# A nanobody against an ArnR1-like winged helix-turn-helix protein

The target is an ArnR1-like winged helix-turn-helix domain-containing protein from unclassified Candidatus Bathyarchaeota.

Target sequence: MRENGKRSDMEIAAAILQVALNGAKKSHIIYKANLNFKLGKKYLTRLIKSGLIEGPDERHQVFSTTEKGVEYLKYVEGFKQFMPVSNDGMVVAP

Starting nanobody, numbered sequentially along the chain: EVQLQASGGGLVQAGGSLRLSCAASGSSFIIYAMAWYRQSPGKERELVAKSKGGRTSYADSVKGRFTISNDAAKNTVDLQMNSLKPEDTAVYYCNALAFDLSSPTDDSYSVWGQGTQVTVSS

The predicted pose of the binder on its target:
Amino acid sequence: MRENGKRSDMEIAAAILQVALNGAKKSHIIYKANLNFKLGKKYLTRLIKSGLIEGPDERHQVFSTTEKGVEYLKYVEGFKQFMPVSNDGMVVAP
Amino acid sequence: EVQLQASGGGLVQAGGSLRLSCAASGSSFIIYAMAWYRQSPGKERELVAKSKGGRTSYADSVKGRFTISNDAAKNTVDLQMNSLKPEDTAVYYCNALAFDLSSPTDDSYSVWGQGTQVTVSS
């Protein structure tokens, strides 16, 4: 969860999809996307239904970002350039 | 966690039909496979029918008589049992291989429903 508590649905989805590009277990996604299990459940369910992520596979229990999910990531990066994360707000990453 | 509820058992004459139903419930889960097993007194539990990844398989003793079918919208698996014989008399159990999105673990697990009695009289 981001500190400001205003992380958008789009940003959370992108974080999950980024972690799962090369396959990731649920626990790894939750840790790396800075979520809790409740939010992880919510967003993974949504992303599976929309076809942006697939899995978990039975063999390795990893989720994998789909081609559609990669496309989503490209659009998110494009929008960041329109709103260059408001250097005026100077929100230093994280 | 996933819970399975089996129903549809009962008493039926030889040559008759029954339809068993197994419903999966719980919060946010993935079902990889669902199956029906049966167990007669004094015998080991045996696989009757399995549905996994859109493919079905059956024990030789029930082929052509039983049909397993899924309804992904309802998270149910049914077993249509036709041309029933006295040797089909058993407690029938449904089983699922599942993944729980709300669990802290990354492991899949097997879950069993309560049995439903099927009795075929001659």

All structures and binding outcomes described here are computed predictions, and none has been measured.

Candidate 1. Against the target, the I30L variant is predicted to perform worse than the starting design. In CDR1, I30 only grazes the target's I48 and P56, and with leucine there the nanobody cannot be placed reliably. Such marginal contacts do not explain why moving a branch of the side chain matters. The starting design remains the current lead.

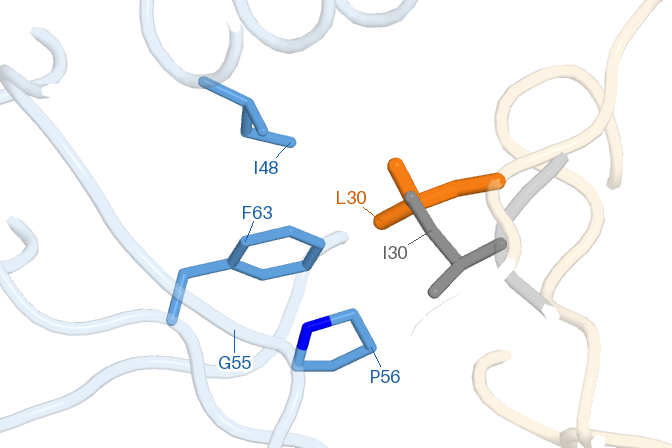
Binder replacement I30L, with the old side chain in gray, the new one in orange, and target residues I48, G55, P56 and F63 in blue. Here and below, any dashes link polar atoms that lie close in one sampled model; some don't hold up in repeat predictions, and the text doesn't count them.

Candidate 2. The Y32K replacement in CDR1 is roughly neutral with respect to predicted affinity. Y32 lies against the target's P56, D57 and E58 and hydrogen-bonds to the P56 backbone, whereas lysine merely brushes target Q61. Binder S28 and L97 lose their packing, and L101 its backbone hydrogen bond, but binder I30 now meets target F63 and binder K52 packs against target E58. These changes may offset one another, and the replacement is not kept.

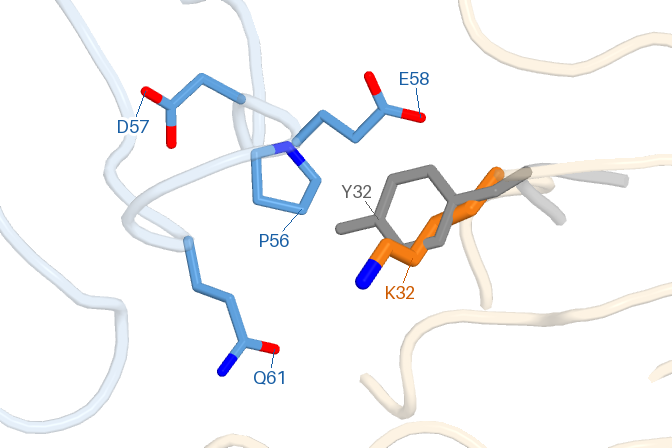
Y32K with target residues P56, D57, E58 and Q61.

Candidate 3. The modelled outcome of F99I with S108T, both in CDR3, is a gain in binding. F99 rests on the target's K26, P56, Q61 and F63, and the smaller isoleucine keeps only K26 and F63. Position 108 stays peripheral, skimming target Q61 as serine and P56 as well as threonine. The pose shifts: binder G26 gains a backbone hydrogen bond to target K41, and binder I30 settles against K41 and L44. Meanwhile binder S28 leaves K41, and Y32 loses its hydrogen bond and its contact with target D57. The reseating of CDR1 may account for the gain, though neither replacement can be credited alone. Both pass into the current lead.

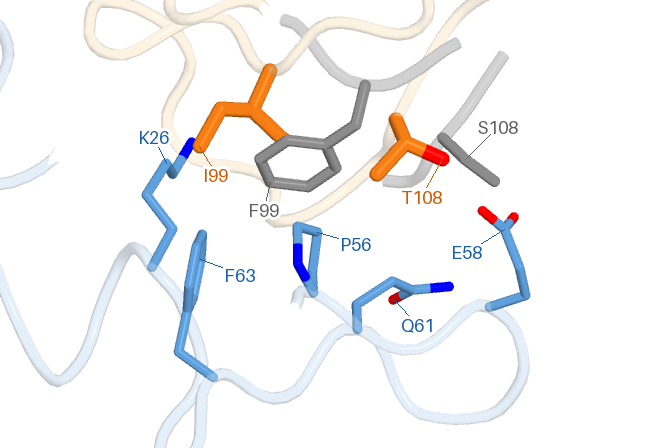
F99I and S108T with target residues K26, P56, E58, Q61 and F63.

Candidate 4. S103K, in CDR3, seems to hurt predicted binding. Serine and lysine both make a backbone hydrogen bond to target K26, so the contacts leave the loss unexplained. An added positive charge may be unwelcome near that lysine, or serine may better support the shape of the loop. S103 stays.

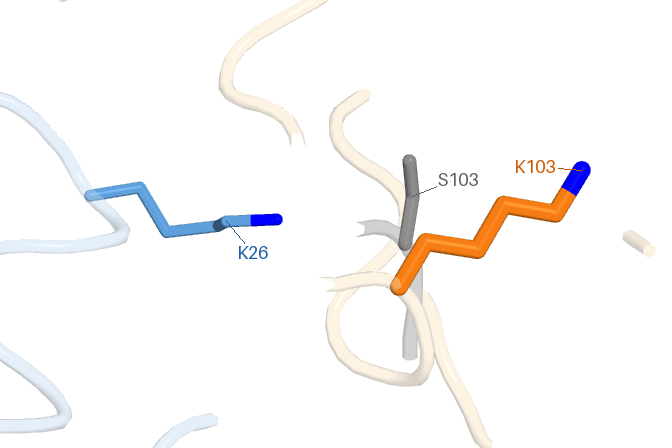
S103K with target residue K26.

Candidate 5. The I30G variant is predicted to perform far worse than the current lead. Binder I30 now rests against K41 and L44 on a target helix, and the glycine variant yields no dependable pose. Glycine removes the nonpolar side chain and frees the backbone, either of which could unsettle CDR1. The candidate is dropped.

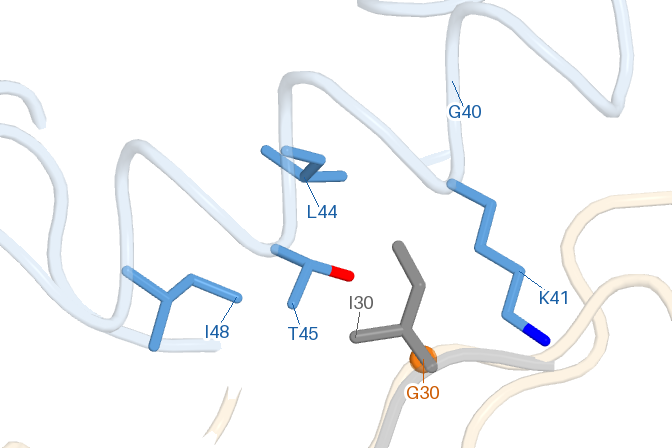
I30G laid onto the earlier design's pose, with target residues G40, K41, L44, T45 and I48.

Candidate 6. The D106Q replacement in CDR3 sharply reduces predicted affinity. D106 lies against target K25 and hydrogen-bonds to the backbone of target K26 and S27, as well as to the S27 side chain. A short carboxylate is well suited to accepting such bonds at the start of a helix. Glutamine, longer and uncharged, probably cannot reproduce the arrangement, and no convincing complex emerges. D106 is retained.

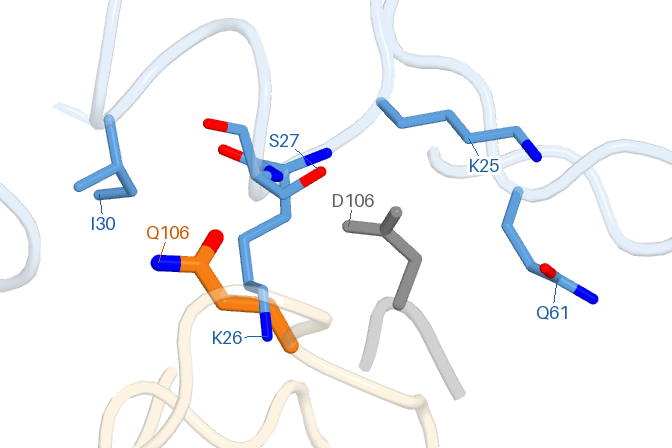
D106Q laid onto the earlier design's pose, with target residues K25, K26, S27, I30 and Q61.

Candidate 7. The computed outcome of Y32N is a large loss of binding. In the current lead the tyrosine sits against target P56, while with asparagine the nanobody's placement is uncertain. Since lysine is tolerated in candidate 2, the position may need reach and some nonpolar surface more than an aromatic ring, although that comparison spans different leads. Y32 stays.

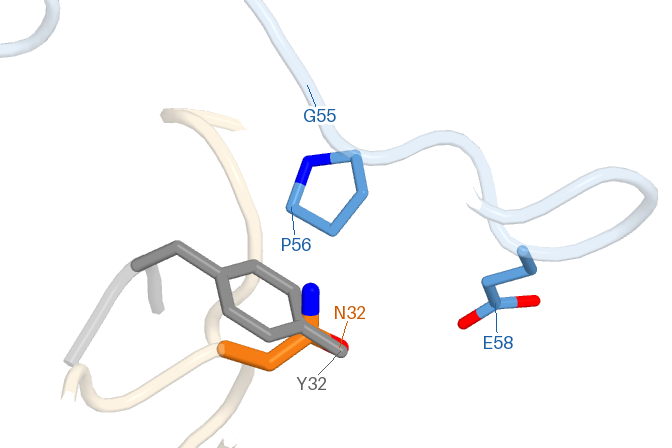
Y32N with target residues G55, P56 and E58.

Candidate 8. S103G appears to hurt modelled binding severely. The backbone hydrogen bond to target K26 survives, and binder I99 and T108 gain packing against target P56. However, binder G26 and I30 lose their hold on target K41, and binder K52 loses its hydrogen bond to the P56 backbone. With both lysine and glycine faring worse, serine plausibly helps shape CDR3 in a way felt across the interface. The current lead is unchanged.

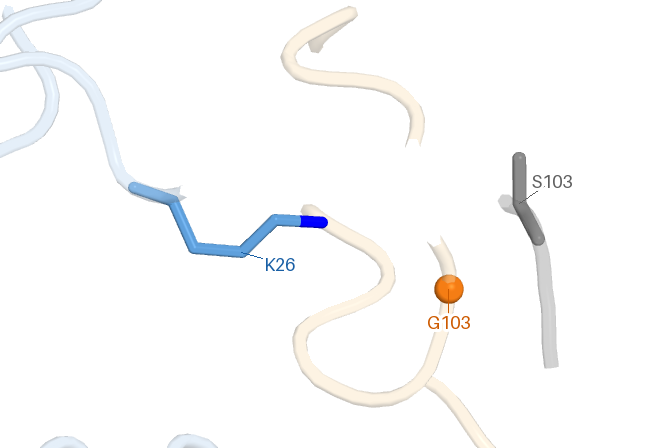
S103G with target residue K26, the old binder laid onto the new pose.

Candidate 9. Against the target, the F29Q variant is predicted to perform better than the current lead. In CDR1, F29 makes only glancing contact with target K41, whereas Q29 forms a backbone hydrogen bond to it. Because that bond uses the binder's main chain, glutamine may help indirectly, letting the loop sit more favorably while removing a hydrophobic ring that does little at the interface. F29Q is carried forward.

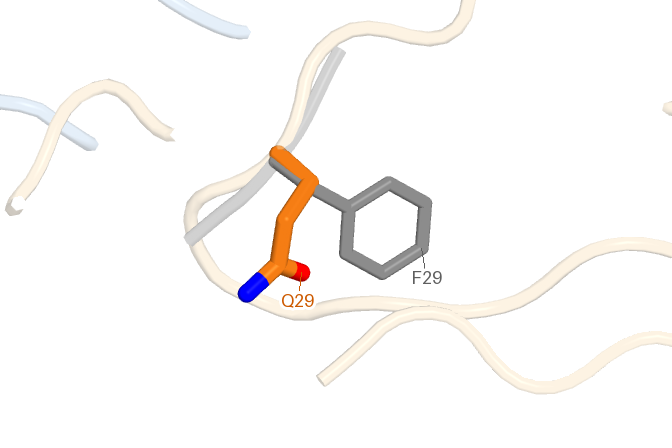
F29Q, with no target residue near enough to be drawn.

Candidate 10. The D106I replacement greatly reduces computed affinity. The aspartate hydrogen-bonds to target K26 and S27, and the isoleucine variant has no reliable pose. Its branched hydrocarbon side chain cannot accept hydrogen bonds, so it would presumably leave these polar groups without a partner. The candidate is set aside.

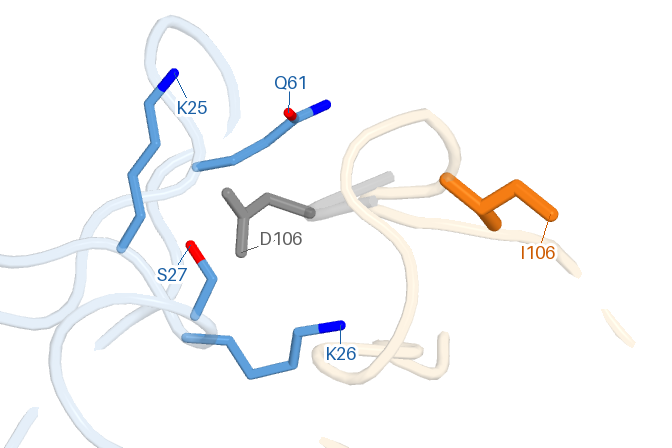
D106I laid onto the earlier design's pose, with target residues K25, K26, S27 and Q61.

Candidate 11. The predicted outcome of I30G with Y32N is a large loss of binding. Binder position 30 gives up target K41 and L44 for a faint touch on I48. N32 trades the tyrosine's packing against target P56 for contact with G55 and a hydrogen bond to the P56 backbone. The pose shifts, and the gains include a salt bridge from binder K50 to target E58, but binder G26 loses its bond to K41 and L101 comes away from target K26 and F37. The new contacts apparently cannot make up for those lost. Each replacement also fares badly alone, and neither is kept.

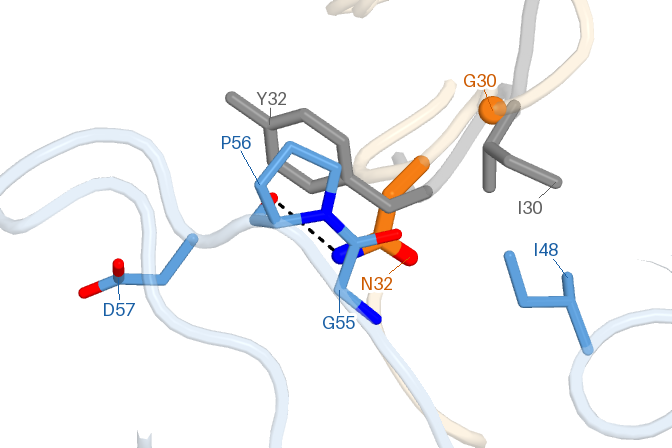
I30G and Y32N with target residues I48, G55, P56 and D57, the old binder laid onto the new pose.

Candidate 12. D106W with T108Y seems to hurt predicted binding badly, and the complex cannot be modelled with confidence. Tryptophan puts a bulky ring where aspartate bonds to target K26 and S27, while tyrosine enlarges a residue that only skims target P56 and Q61. Given the other results at position 106, losing the aspartate could be enough, so the effect of T108Y is unknown. Both are discarded.

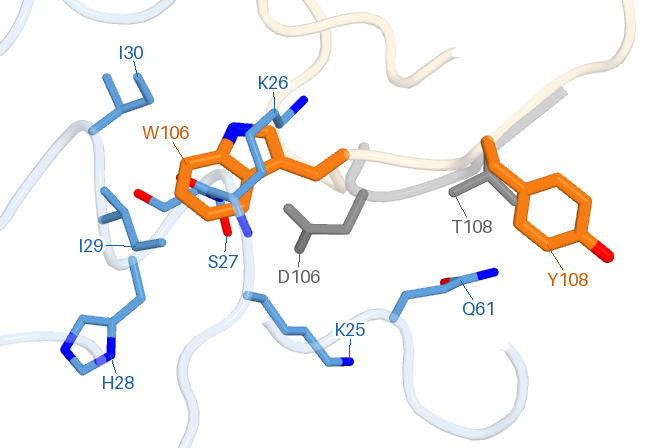
D106W and T108Y laid onto the earlier design's pose, with target residues K25 through I30 and Q61.

Candidate 13. The variant carrying D100E and T105E in CDR3 is expected to bind less well than the current lead. Both positions keep their backbone hydrogen bonds to target K26, and the differences lie elsewhere. Target K41 loses its contacts with binder G26 and I30 and bonds to the S28 backbone instead. Binder I99 moves from target K26 to P56, and L97 meets target E58. The longer side chains or the extra charge may disturb the seating of the loops, but the two replacements cannot be judged separately. Neither is adopted.

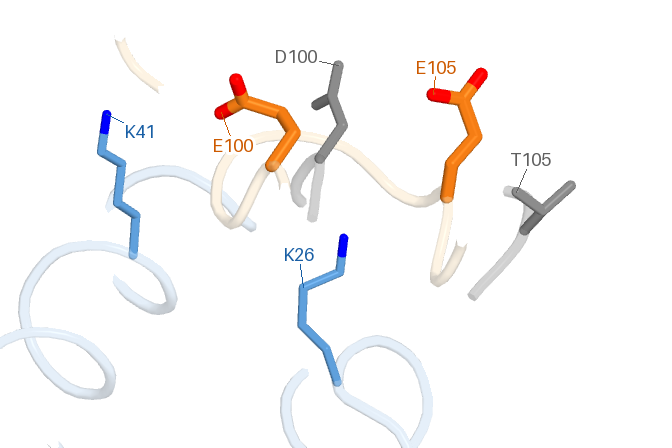
D100E and T105E with target residues K26 and K41.

Candidate 14. The D106S replacement strongly reduces modelled affinity and leaves no trustworthy pose. Serine is small and can hydrogen-bond, yet its hydroxyl probably cannot match the aspartate's bonds to target K26 and S27. Taken with glutamine and isoleucine, this suggests that the site depends on the charge and geometry of the carboxylate. D106 remains.

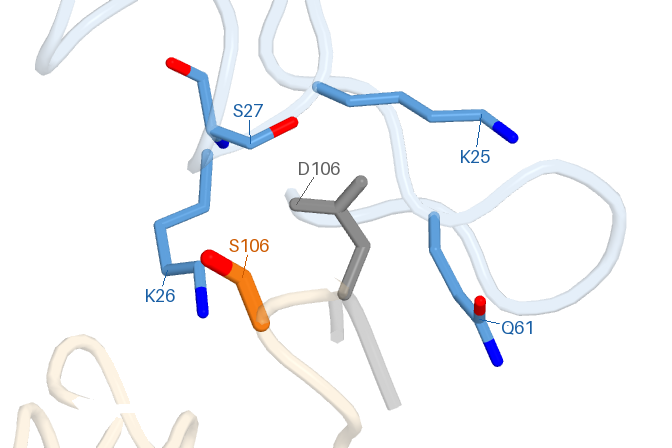
D106S laid onto the earlier design's pose, with target residues K25, K26, S27 and Q61.

Candidate 15. The computed outcome of I30L, made on the current lead, is a gain in binding. Isoleucine contacts target K41 and L44, while leucine lies against L44, T45, I48 and F63, a largely nonpolar patch. Branching farther from the backbone probably helps it reach that surface. The same replacement loses in candidate 1, before F99I, S108T and F29Q are present, so its value seems to depend on how those changes position CDR1. I30L joins the current lead.

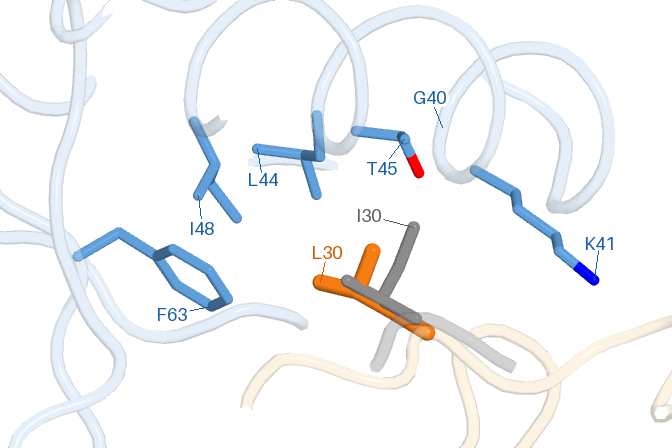
I30L with target residues G40, K41, L44, T45, I48 and F63.

Candidate 16. G26Q, in CDR1, appears to weaken predicted binding. The glycine makes a backbone hydrogen bond to target K41, but glutamine scarcely reaches that residue, and the backbone of binder S27 takes up a bond instead. Glycine may permit a local conformation that is less comfortable with a side chain attached. G26 is retained.

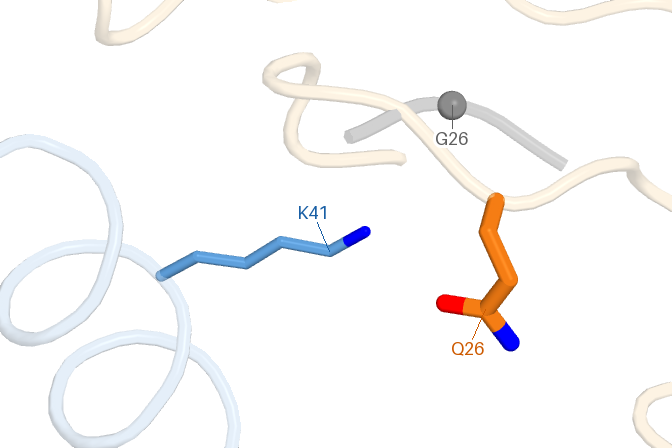
G26Q with target residue K41.

Candidate 17. Against the target, the S28D variant is predicted to perform worse than the current lead. Either residue at this CDR1 position lies against target F37, but with aspartate the neighboring Q29 loses its backbone hydrogen bond to target K41. A carboxylate is a poor partner for a nonpolar ring, and accommodating it may displace the loop. S28 stays.

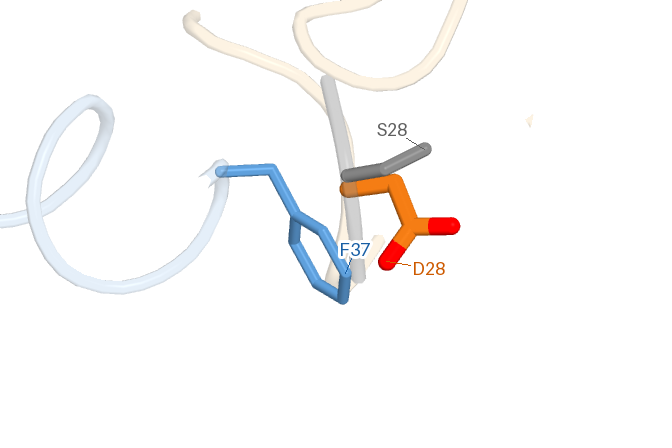
S28D with target residue F37.

The best design overall is candidate 15, which carries F29Q, I30L, F99I and S108T. It is predicted to bind far better than the starting nanobody, and its interface is modelled with moderate confidence.

Final sequence: EVQLQASGGGLVQAGGSLRLSCAASGSSQLIYAMAWYRQSPGKERELVAKSKGGRTSYADSVKGRFTISNDAAKNTVDLQMNSLKPEDTAVYYCNALAIDLSSPTDDTYSVWGQGTQVTVSS

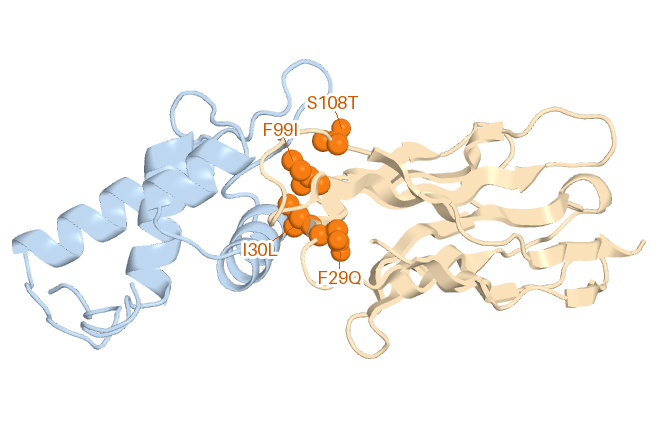
The whole final complex, with the target in pale blue, the binder in pale orange, and side chains that differ from the start as orange spheres.

The predictions favor a binder whose CDR3 grips the target's K25 to S27 segment. Aspartate at binder position 106 is the clearest requirement, supported by backbone hydrogen bonds from D100, S103 and T105 to target K26. Serine is preferred at 103 even though its contact runs through the main chain. Aliphatic I99, favored in combination with T108, lies against target K26, and binder L101 spans from there to target F37, G40 and K41.

In CDR1, the predictions favor glycine at 26 and glutamine at 29 for backbone bonds to target K41, and a small, neutral serine at 28 beside target F37. Position 30 needs a hydrophobic side chain, with leucine best once it can reach target L44, T45, I48 and F63. Binder Y32 covers target P56, whose backbone bonds to K52 of CDR2.

The predictions disfavor replacing D106, putting glycine at 30 or 103, shortening Y32 to asparagine, and putting glutamine at 26. They also count against lysine at 103, aspartate at 28, and paired glutamates at 100 and 105.